# A nanobody against a bacterial toxin

The starting design is a nanobody that sits on a bacterial toxin mainly through CDR2 and CDR3. Every structure here, and every gain, loss or tie, is a computed estimate rather than a measurement.

Toxin target: MKPFRWSPEKNEIVKAERGMSFERIVVSIEAGGLLDILAHSNQAKYPGQRVLVVACDSYVYLVPFVEEEDYFFLKTVIPSRKATRDYLDQGETDAEK

Starting nanobody: EVQLVESGGGLVQAGDSLRLSCTASGRSVDDLSVAWFRQAPGKEREFVSVIRAEFGLTDYADSVRGRFSISADSAKNTVYLQMNSLKPEDTAVYYCAVNERYVDLGDESASVYQHWGQGTQVTVSS

Predicted structure:
Amino acid sequence: MKPFRWSPEKNEIVKAERGMSFERIVVSIEAGGLLDILAHSNQAKYPGQRVLVVACDSYVYLVPFVEEEDYFFLKTVIPSRKATRDYLDQGETDAEK
Amino acid sequence: EVQLVESGGGLVQAGDSLRLSCTASGRSVDDLSVAWFRQAPGKEREFVSVIRAEFGLTDYADSVRGRFSISADSAKNTVYLQMNSLKPEDTAVYYCAVNERYVDLGDESASVYQHWGQGTQVTVSS
Repeated sequence: MKPFRWSPEKNEIVKAERGMSFERIVVSIEAGGLLDILAHSNQAKYPGQRVLVVACDSYVYLVPFVEEEDYFFLKTVIPSRKATRDYLDQGETDAEK
Repeated sequence: EVQLVESGGGLVQAGDSLRLSCTASGRSVDDLSVAWFRQAPGKEREFVSVIRAEFGLTDYADSVRGRFSISADSAKNTVYLQMNSLKPEDTAVYYCAVNERYVDLGDESASVYQHWGQGTQVTVSS
């Protein structure tokens, strides 16, 4: 798999506004948290852009990215209540029982 | 400062279609979470649909899923709500709203949106 890259400035915004980081997203992907990859609906304007669907800490995050020649560039992290409902069939961590 | 102007409301019959427009100034709609809400008389504002155009992400309230479609035209800085198979229950004032920060996709709360348009009336007669 190509390495992941991102803007350090965007990463600070993601941390401050959403309590998440690109590093934590990558750790989750490497731990088997990648649930799906979605295509962008407007390929004419956003060619080659896709979205990673990532489970982290019992919540689902949508991570828009573009594939470059030597890396995947992660654009942002969007927490998604909708995707959490649609993709996670669990709330059954030991803490819930 | 983001300013929003809705248009396209009117009186139609049940089963008809109608397209609402929300034109923004001050910021690109591609950089915003742009949502439609509606408010029927005597009721609270109700989430209808949201778009994050830069990332191709949309969501809809269950009551309109399959009938309404949200889209964006970046050249006109405008978000559209195409409303098909309209029912009398869709009668309301429709508002567009934006959040300048990233909103959890699927958060249907009106309180997370900072800027609102004036509203456009949609009336569906039986």

Numbering runs sequentially along each chain, not by an antibody scheme. CDR2 hydrogen-bonds through its backbone to toxin H40 and Q49, and sets F55 against toxin P64, K75, T76 and I78. In CDR3, D104 and L105 lie along the toxin segment from P79 to K82. At the edge, D30 of CDR1 and framework S74 bond to toxin K45.

Each mutant is built on the best design so far, the incumbent, and compared with it.

## The CDR2 and CDR3 loops

The first mutant is E54R. The CDR2 glutamate forms a salt bridge with toxin K75, packs on Y46, and bonds through its backbone to H40 and Q49. Predicted affinity falls sharply, and no reliable pose emerges. Facing a lysine with a positive charge is a plausible cause in this background.

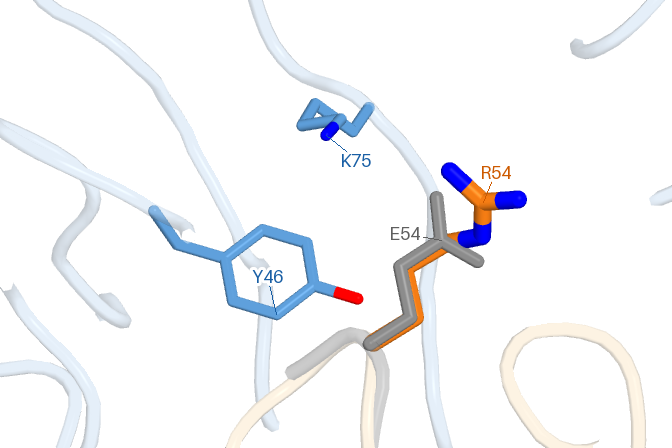
E54R overlaid on the incumbent's pose near toxin Y46 and K75, with the old side chain gray, the new one orange and toxin residues blue. Each close-up shows one of several predicted models, with close polar atoms joined by dashes; the description keeps to bonds found in a majority of the models.

G106R adds a long, basic side chain to CDR3, where the glycine only grazes toxin R81 and K82. It comes out behind in the prediction. The arginine merely brushes R81, and although nanobody E108 gains a salt bridge there, L105 loses backbone bonds to toxin S80 and R81, and D30 its bond to toxin Y46. Replacing the flexible glycine may disturb the neighbouring main chain.

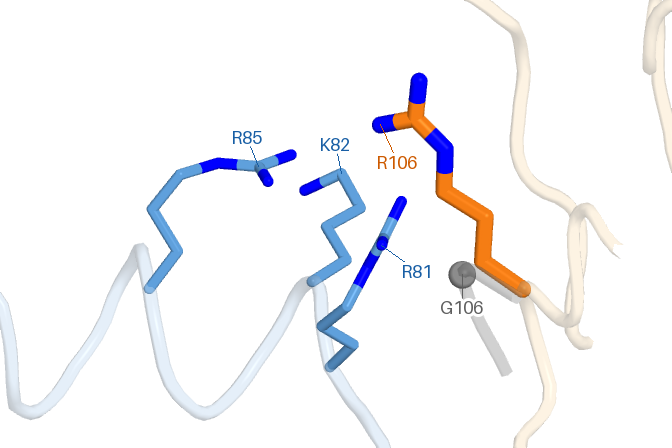
G106R with toxin R81, K82 and R85.

E54P puts a proline in place of the glutamate that pairs with toxin K75. The predicted loss is large, with no dependable pose. Proline has no amide hydrogen and restricts the main chain, which probably suits a loop that relies on backbone bonds poorly.

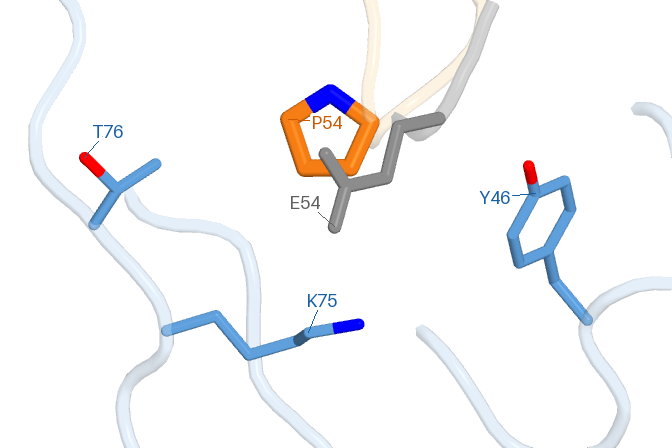
E54P overlaid on the incumbent's pose, with toxin Y46, K75 and T76.

R52Y replaces a CDR2 arginine that has no steady contact with the toxin. Predicted affinity rises, and this mutant becomes the incumbent. The tyrosine packs on toxin I78, so the likely benefit is an aromatic ring extending the hydrophobic contact that nanobody F55 already makes there.

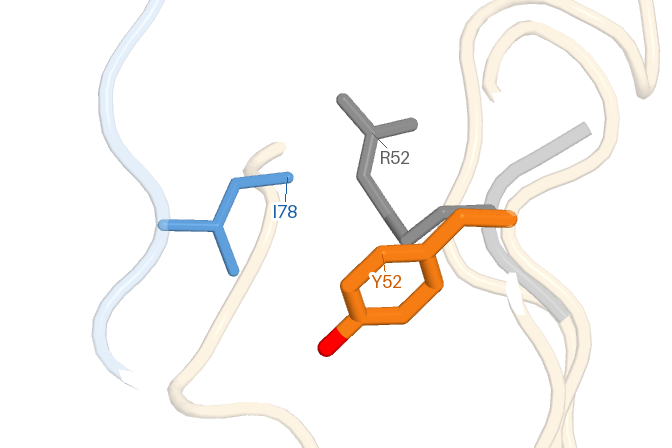
R52Y with toxin I78.

L105V shortens the CDR3 leucine that packs on toxin S80 and bonds through its backbone to P79, S80, R81 and K82. The mutant comes out far behind in the prediction and cannot be placed with confidence. Valine is also hydrophobic, so reach or shape seems to matter.

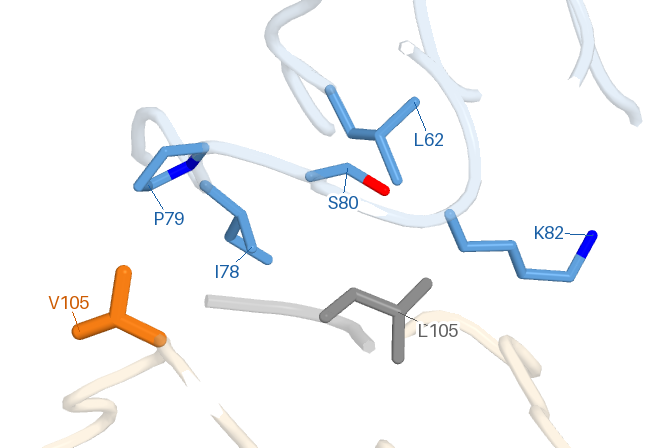
L105V overlaid on the incumbent's pose, with toxin L62, I78, P79, S80 and K82.

A53V/V103I enlarges a residue in each loop. The alanine's backbone bonds to toxin H40, while the valine lightly touches toxin I78 and P79. Predicted affinity is essentially unchanged, and the pair is not kept. The contacts stay the same too, suggesting that the extra bulk is tolerated but finds little to pack against.

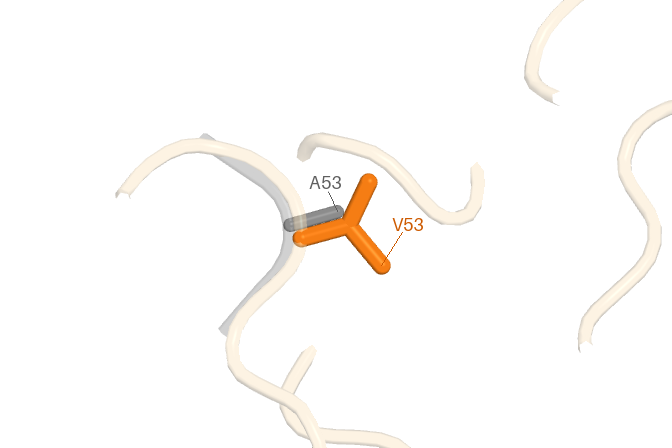
A53V, with no toxin residue near enough to be drawn.

L57A/L105I alters two leucines, one packing on toxin L62 and the other lying against toxin S80. The result is a large predicted loss, without a trustworthy pose. Trimming one probably removes hydrophobic contact, and the other changes its branching, but this mutant cannot separate the effects.

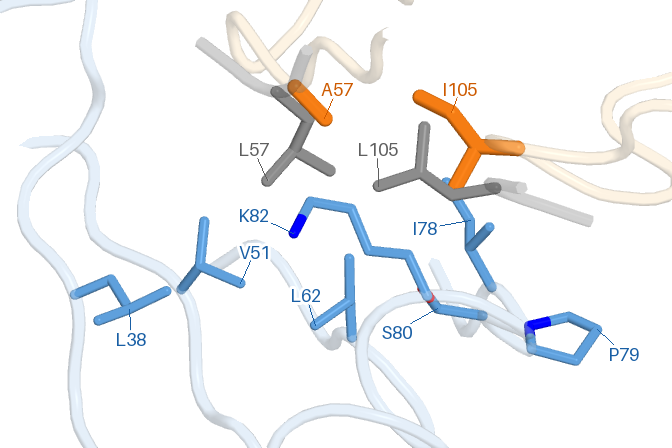
L57A/L105I with toxin L38, V51, L62, I78, P79, S80 and K82.

G56Q/T58V changes the CDR2 glycine whose backbone bonds to toxin H40 and a threonine that skims toxin K82. Predicted affinity falls steeply, and the model settles on no convincing pose. The turn may need glycine's flexibility, or the threonine may support the loop; either could be responsible.

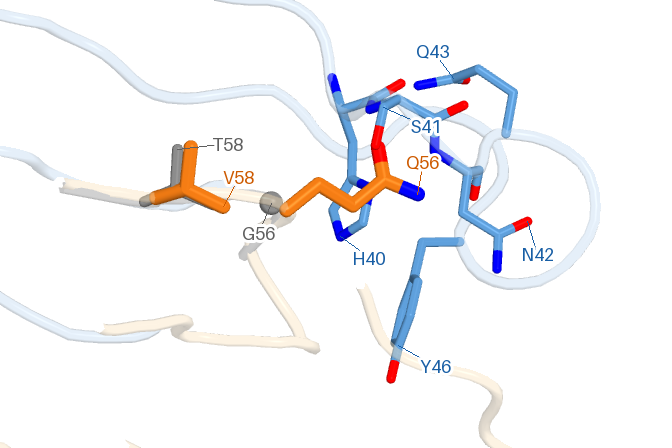
G56Q/T58V overlaid on the incumbent's pose, with toxin H40, S41, N42, Q43 and Y46.

E54L offers a hydrophobic side chain where the glutamate pairs with toxin K75 and its backbone bonds to H40 and Q49. This brings a predicted loss. The H40 bond survives, but the Q49 bond and the salt bridge go, apparently with no new packing to compensate.

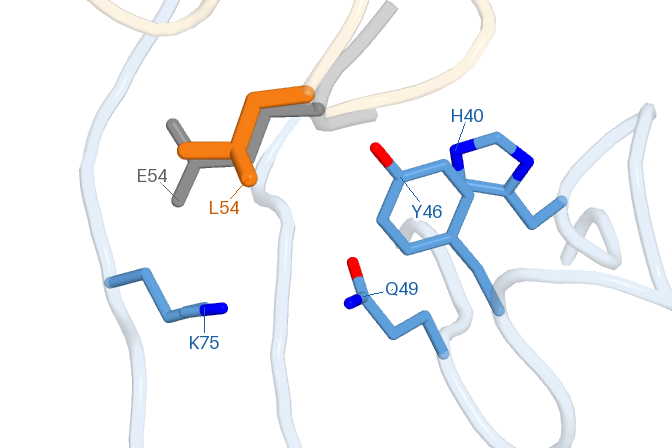
E54L with toxin H40, Y46, Q49 and K75.

L105I now appears alone, swapping the leucine on toxin S80 for its isomer. It comes out far behind in the prediction. The isoleucine packs on toxin I78 and S80 and keeps the main-chain pairing with P79, R81 and K82, but loses the bond to S80. Like valine, it branches close to the backbone, which may fit this site badly. This substitution could by itself account for the L57A/L105I result, leaving the effect of L57A unknown.

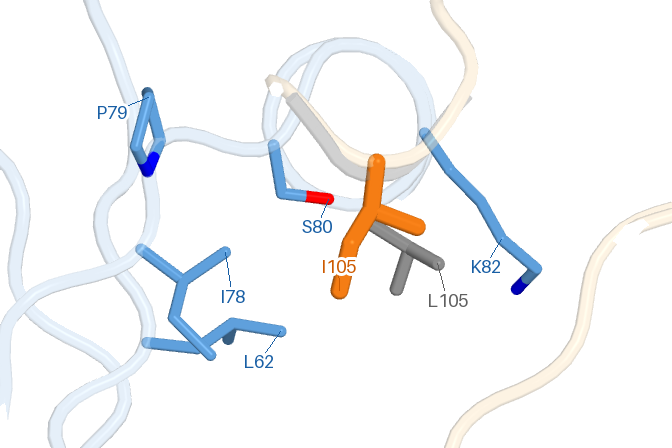
L105I with toxin L62, I78, P79, S80 and K82.

T58D introduces an acid at the CDR2 threonine that lightly touches toxin K82. Predicted affinity falls a long way. The aspartate just brushes toxin S41, and the loop's contacts rearrange: nanobody E54 loses toxin H40, Q49 and K75, the F55 backbone takes over H40 and Q49, and the A53 backbone bonds to toxin Y46. The threonine therefore seems to help position CDR2 despite touching so little.

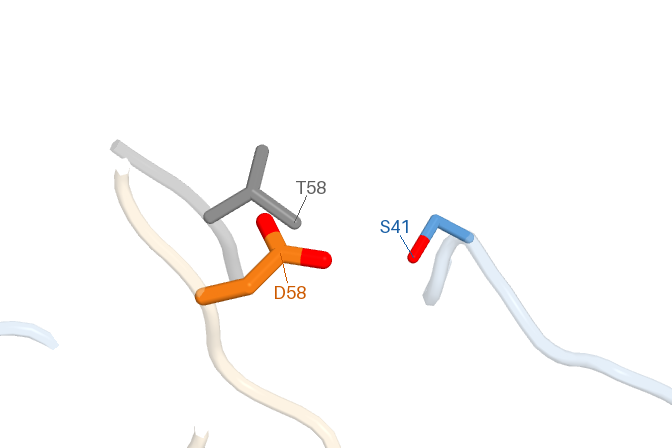
T58D with toxin S41.

## Position 54 and the CDR3 stretch from 100 to 106

E54R/E100D combines arginine at position 54 with a shorter acid in CDR3. The outgoing E54 bonds to toxin H40, Q49 and K75, whereas E100 has no stable toxin contact. The pair comes out ahead in the prediction and becomes the incumbent, now carrying R52Y/E54R/E100D.

R54 keeps the backbone bond to toxin H40 and packs on Y46, as arginine often does against aromatic rings, while D100 still makes no steady contact. Since E54R was a large predicted loss in the starting design, charge repulsion cannot be the whole story. Y52, D100 or both may change how the arginine is accommodated, and neither new substitution can take sole credit.

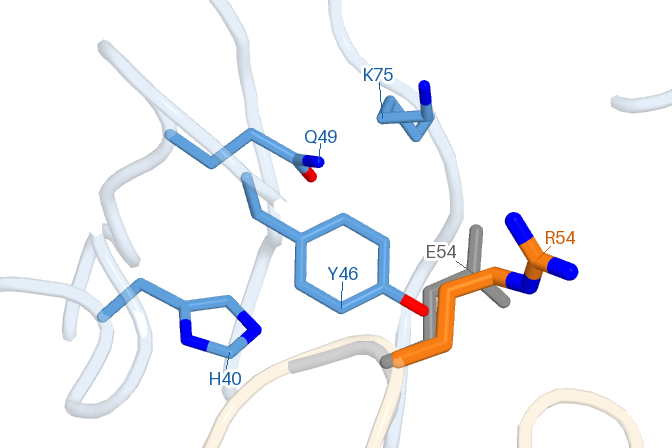
E54R with toxin H40, Y46, Q49 and K75.

R101N/G106L replaces an arginine that grazes toxin E17 and the glycine beside toxin R81 and K82. A large predicted loss follows, with no reliable pose. Together with G106R, this suggests that position 106 prefers glycine, although the asparagine may contribute.

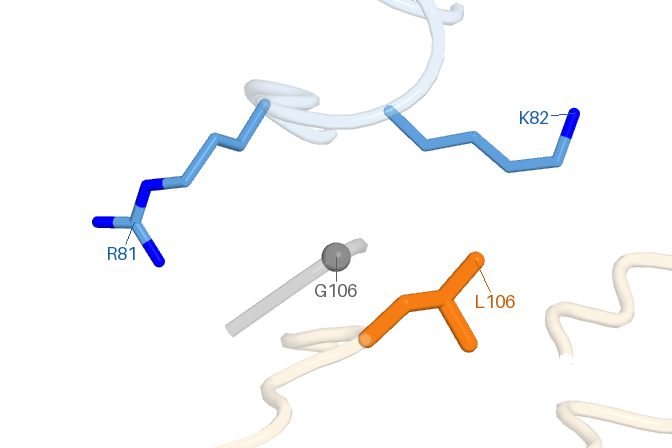
G106L overlaid on the incumbent's pose, with toxin R81 and K82.

G56Q/D104L changes both loops. The glycine bonds to toxin H40; the aspartate bonds to toxin Y59 and the R81 backbone while packing along P79, S80 and R81. The mutant comes out far behind in the prediction, its placement uncertain. Leucine cannot make the aspartate's side-chain hydrogen bonds, but G56Q also featured in an earlier large loss, so the blame cannot be assigned.

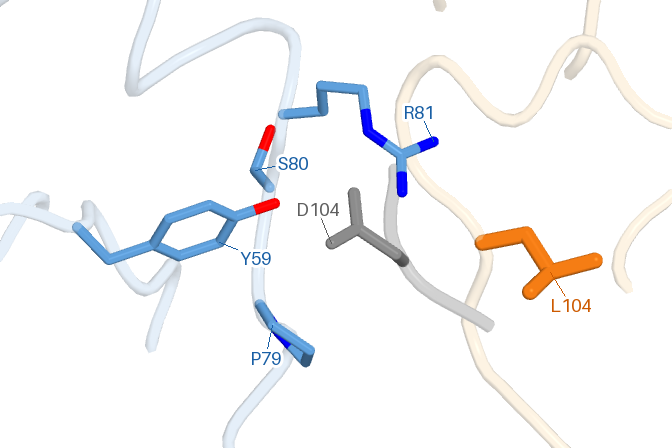
D104L overlaid on the incumbent's pose, with toxin Y59, P79, S80 and R81.

L105G removes a side chain that, in this incumbent, packs on toxin L62 as well as S80. Predicted affinity falls heavily, and no credible pose is found. Glycine could in principle make the same backbone bonds, so the results for glycine, valine and isoleucine together suggest that leucine's particular shape holds this segment in place.

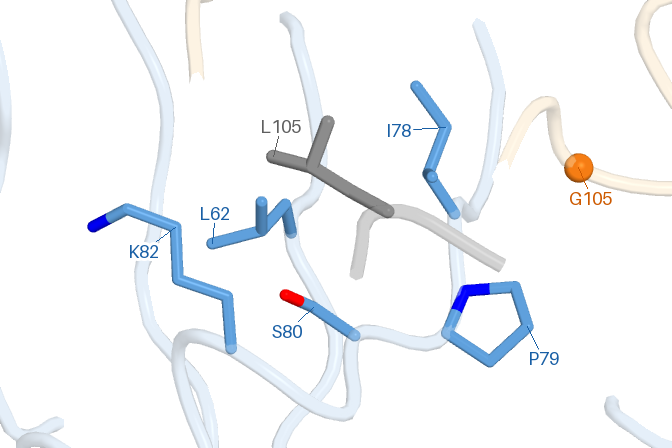
L105G overlaid on the incumbent's pose, with toxin L62, I78, P79, S80 and K82.

R101F puts an aromatic ring in place of the arginine that skims toxin E17. It gives a predicted gain and joins the incumbent. The phenylalanine only brushes toxin R18. Elsewhere, nanobody D30 and F55 gain packing on toxin Y46 and Q49 respectively, nanobody S74 loses packing on toxin K45, and framework R65 comes near the like-charged toxin R85. The local contact does not explain the gain, which may reflect a small change in how the nanobody sits.

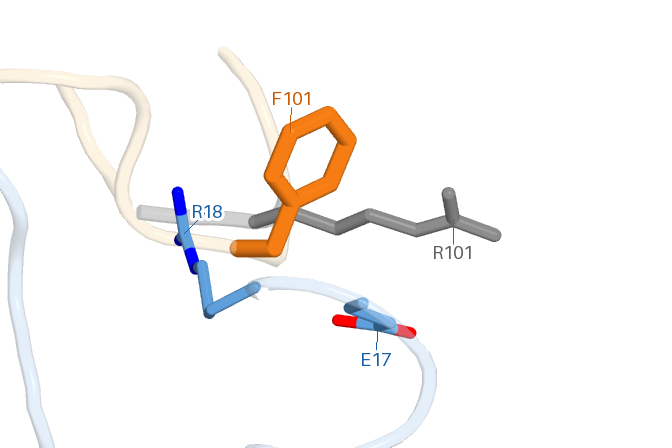
R101F with toxin E17 and R18.

R54E restores the original glutamate, replacing an arginine that now only lightly touches toxin H40, Y46 and Q49. The predicted loss is large, and the incumbent stays. The glutamate recovers its backbone bonds to H40 and Q49, its packing on Y46 and its salt bridge with K75, while framework S74 loses a bond to toxin Y46. These contacts do not readily explain the loss. Still, the reversal shows that the prediction favors arginine in this background, the opposite of its preference at the start.

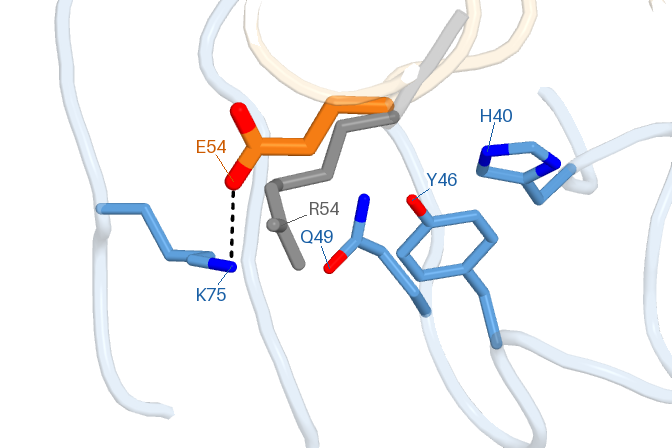
R54E with toxin H40, Y46, Q49 and K75.

## The interface as a whole

The best design carries R52Y/E54R/E100D/R101F. It comes out far ahead of the start in the prediction, with a confidently modelled interface.

Final nanobody: EVQLVESGGGLVQAGDSLRLSCTASGRSVDDLSVAWFRQAPGKEREFVSVIYARFGLTDYADSVRGRFSISADSAKNTVYLQMNSLKPEDTAVYYCAVNDFYVDLGDESASVYQHWGQGTQVTVSS

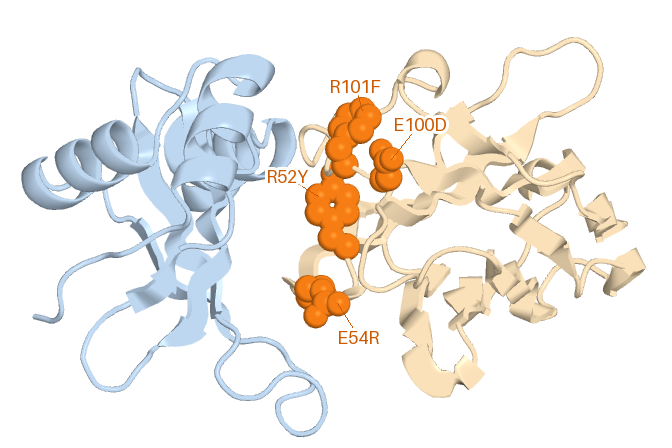
The final complex, with the toxin pale blue, the nanobody pale orange and the side chains that differ from the start as orange spheres.

The predictions favor a binder that covers the toxin's hydrophobic patch and hydrogen-bonds to the loops beside it. Aromatic Y52, F55 and Y102 gather on toxin I78, and L57 covers toxin L62. In CDR3, position 105 wants leucine, which packs on toxin L62, S80 and K82 while its backbone bonds along P79 to K82. Next door, D104 supplies a short hydrogen-bond acceptor for toxin Y59 and the R81 backbone. The backbones of nanobody A53 and G56 hold toxin H40, and nanobody D30 and S74 bond to toxin Y46. Several of these positions were never varied alone, so their importance is inferred from the modelled contacts.

The predictions also favor phenylalanine at 101, and arginine at 54 in the company of Y52, D100 and F101. They argue against shortening or rebranching L105, adding bulk at G106, placing an acid at 58, or using proline or leucine at 54. Keeping G56 is prudent, though it was changed only in pairs. A salt bridge to toxin K75 is no guarantee of a predicted gain, so position 54 is best judged alongside the rest of the sequence.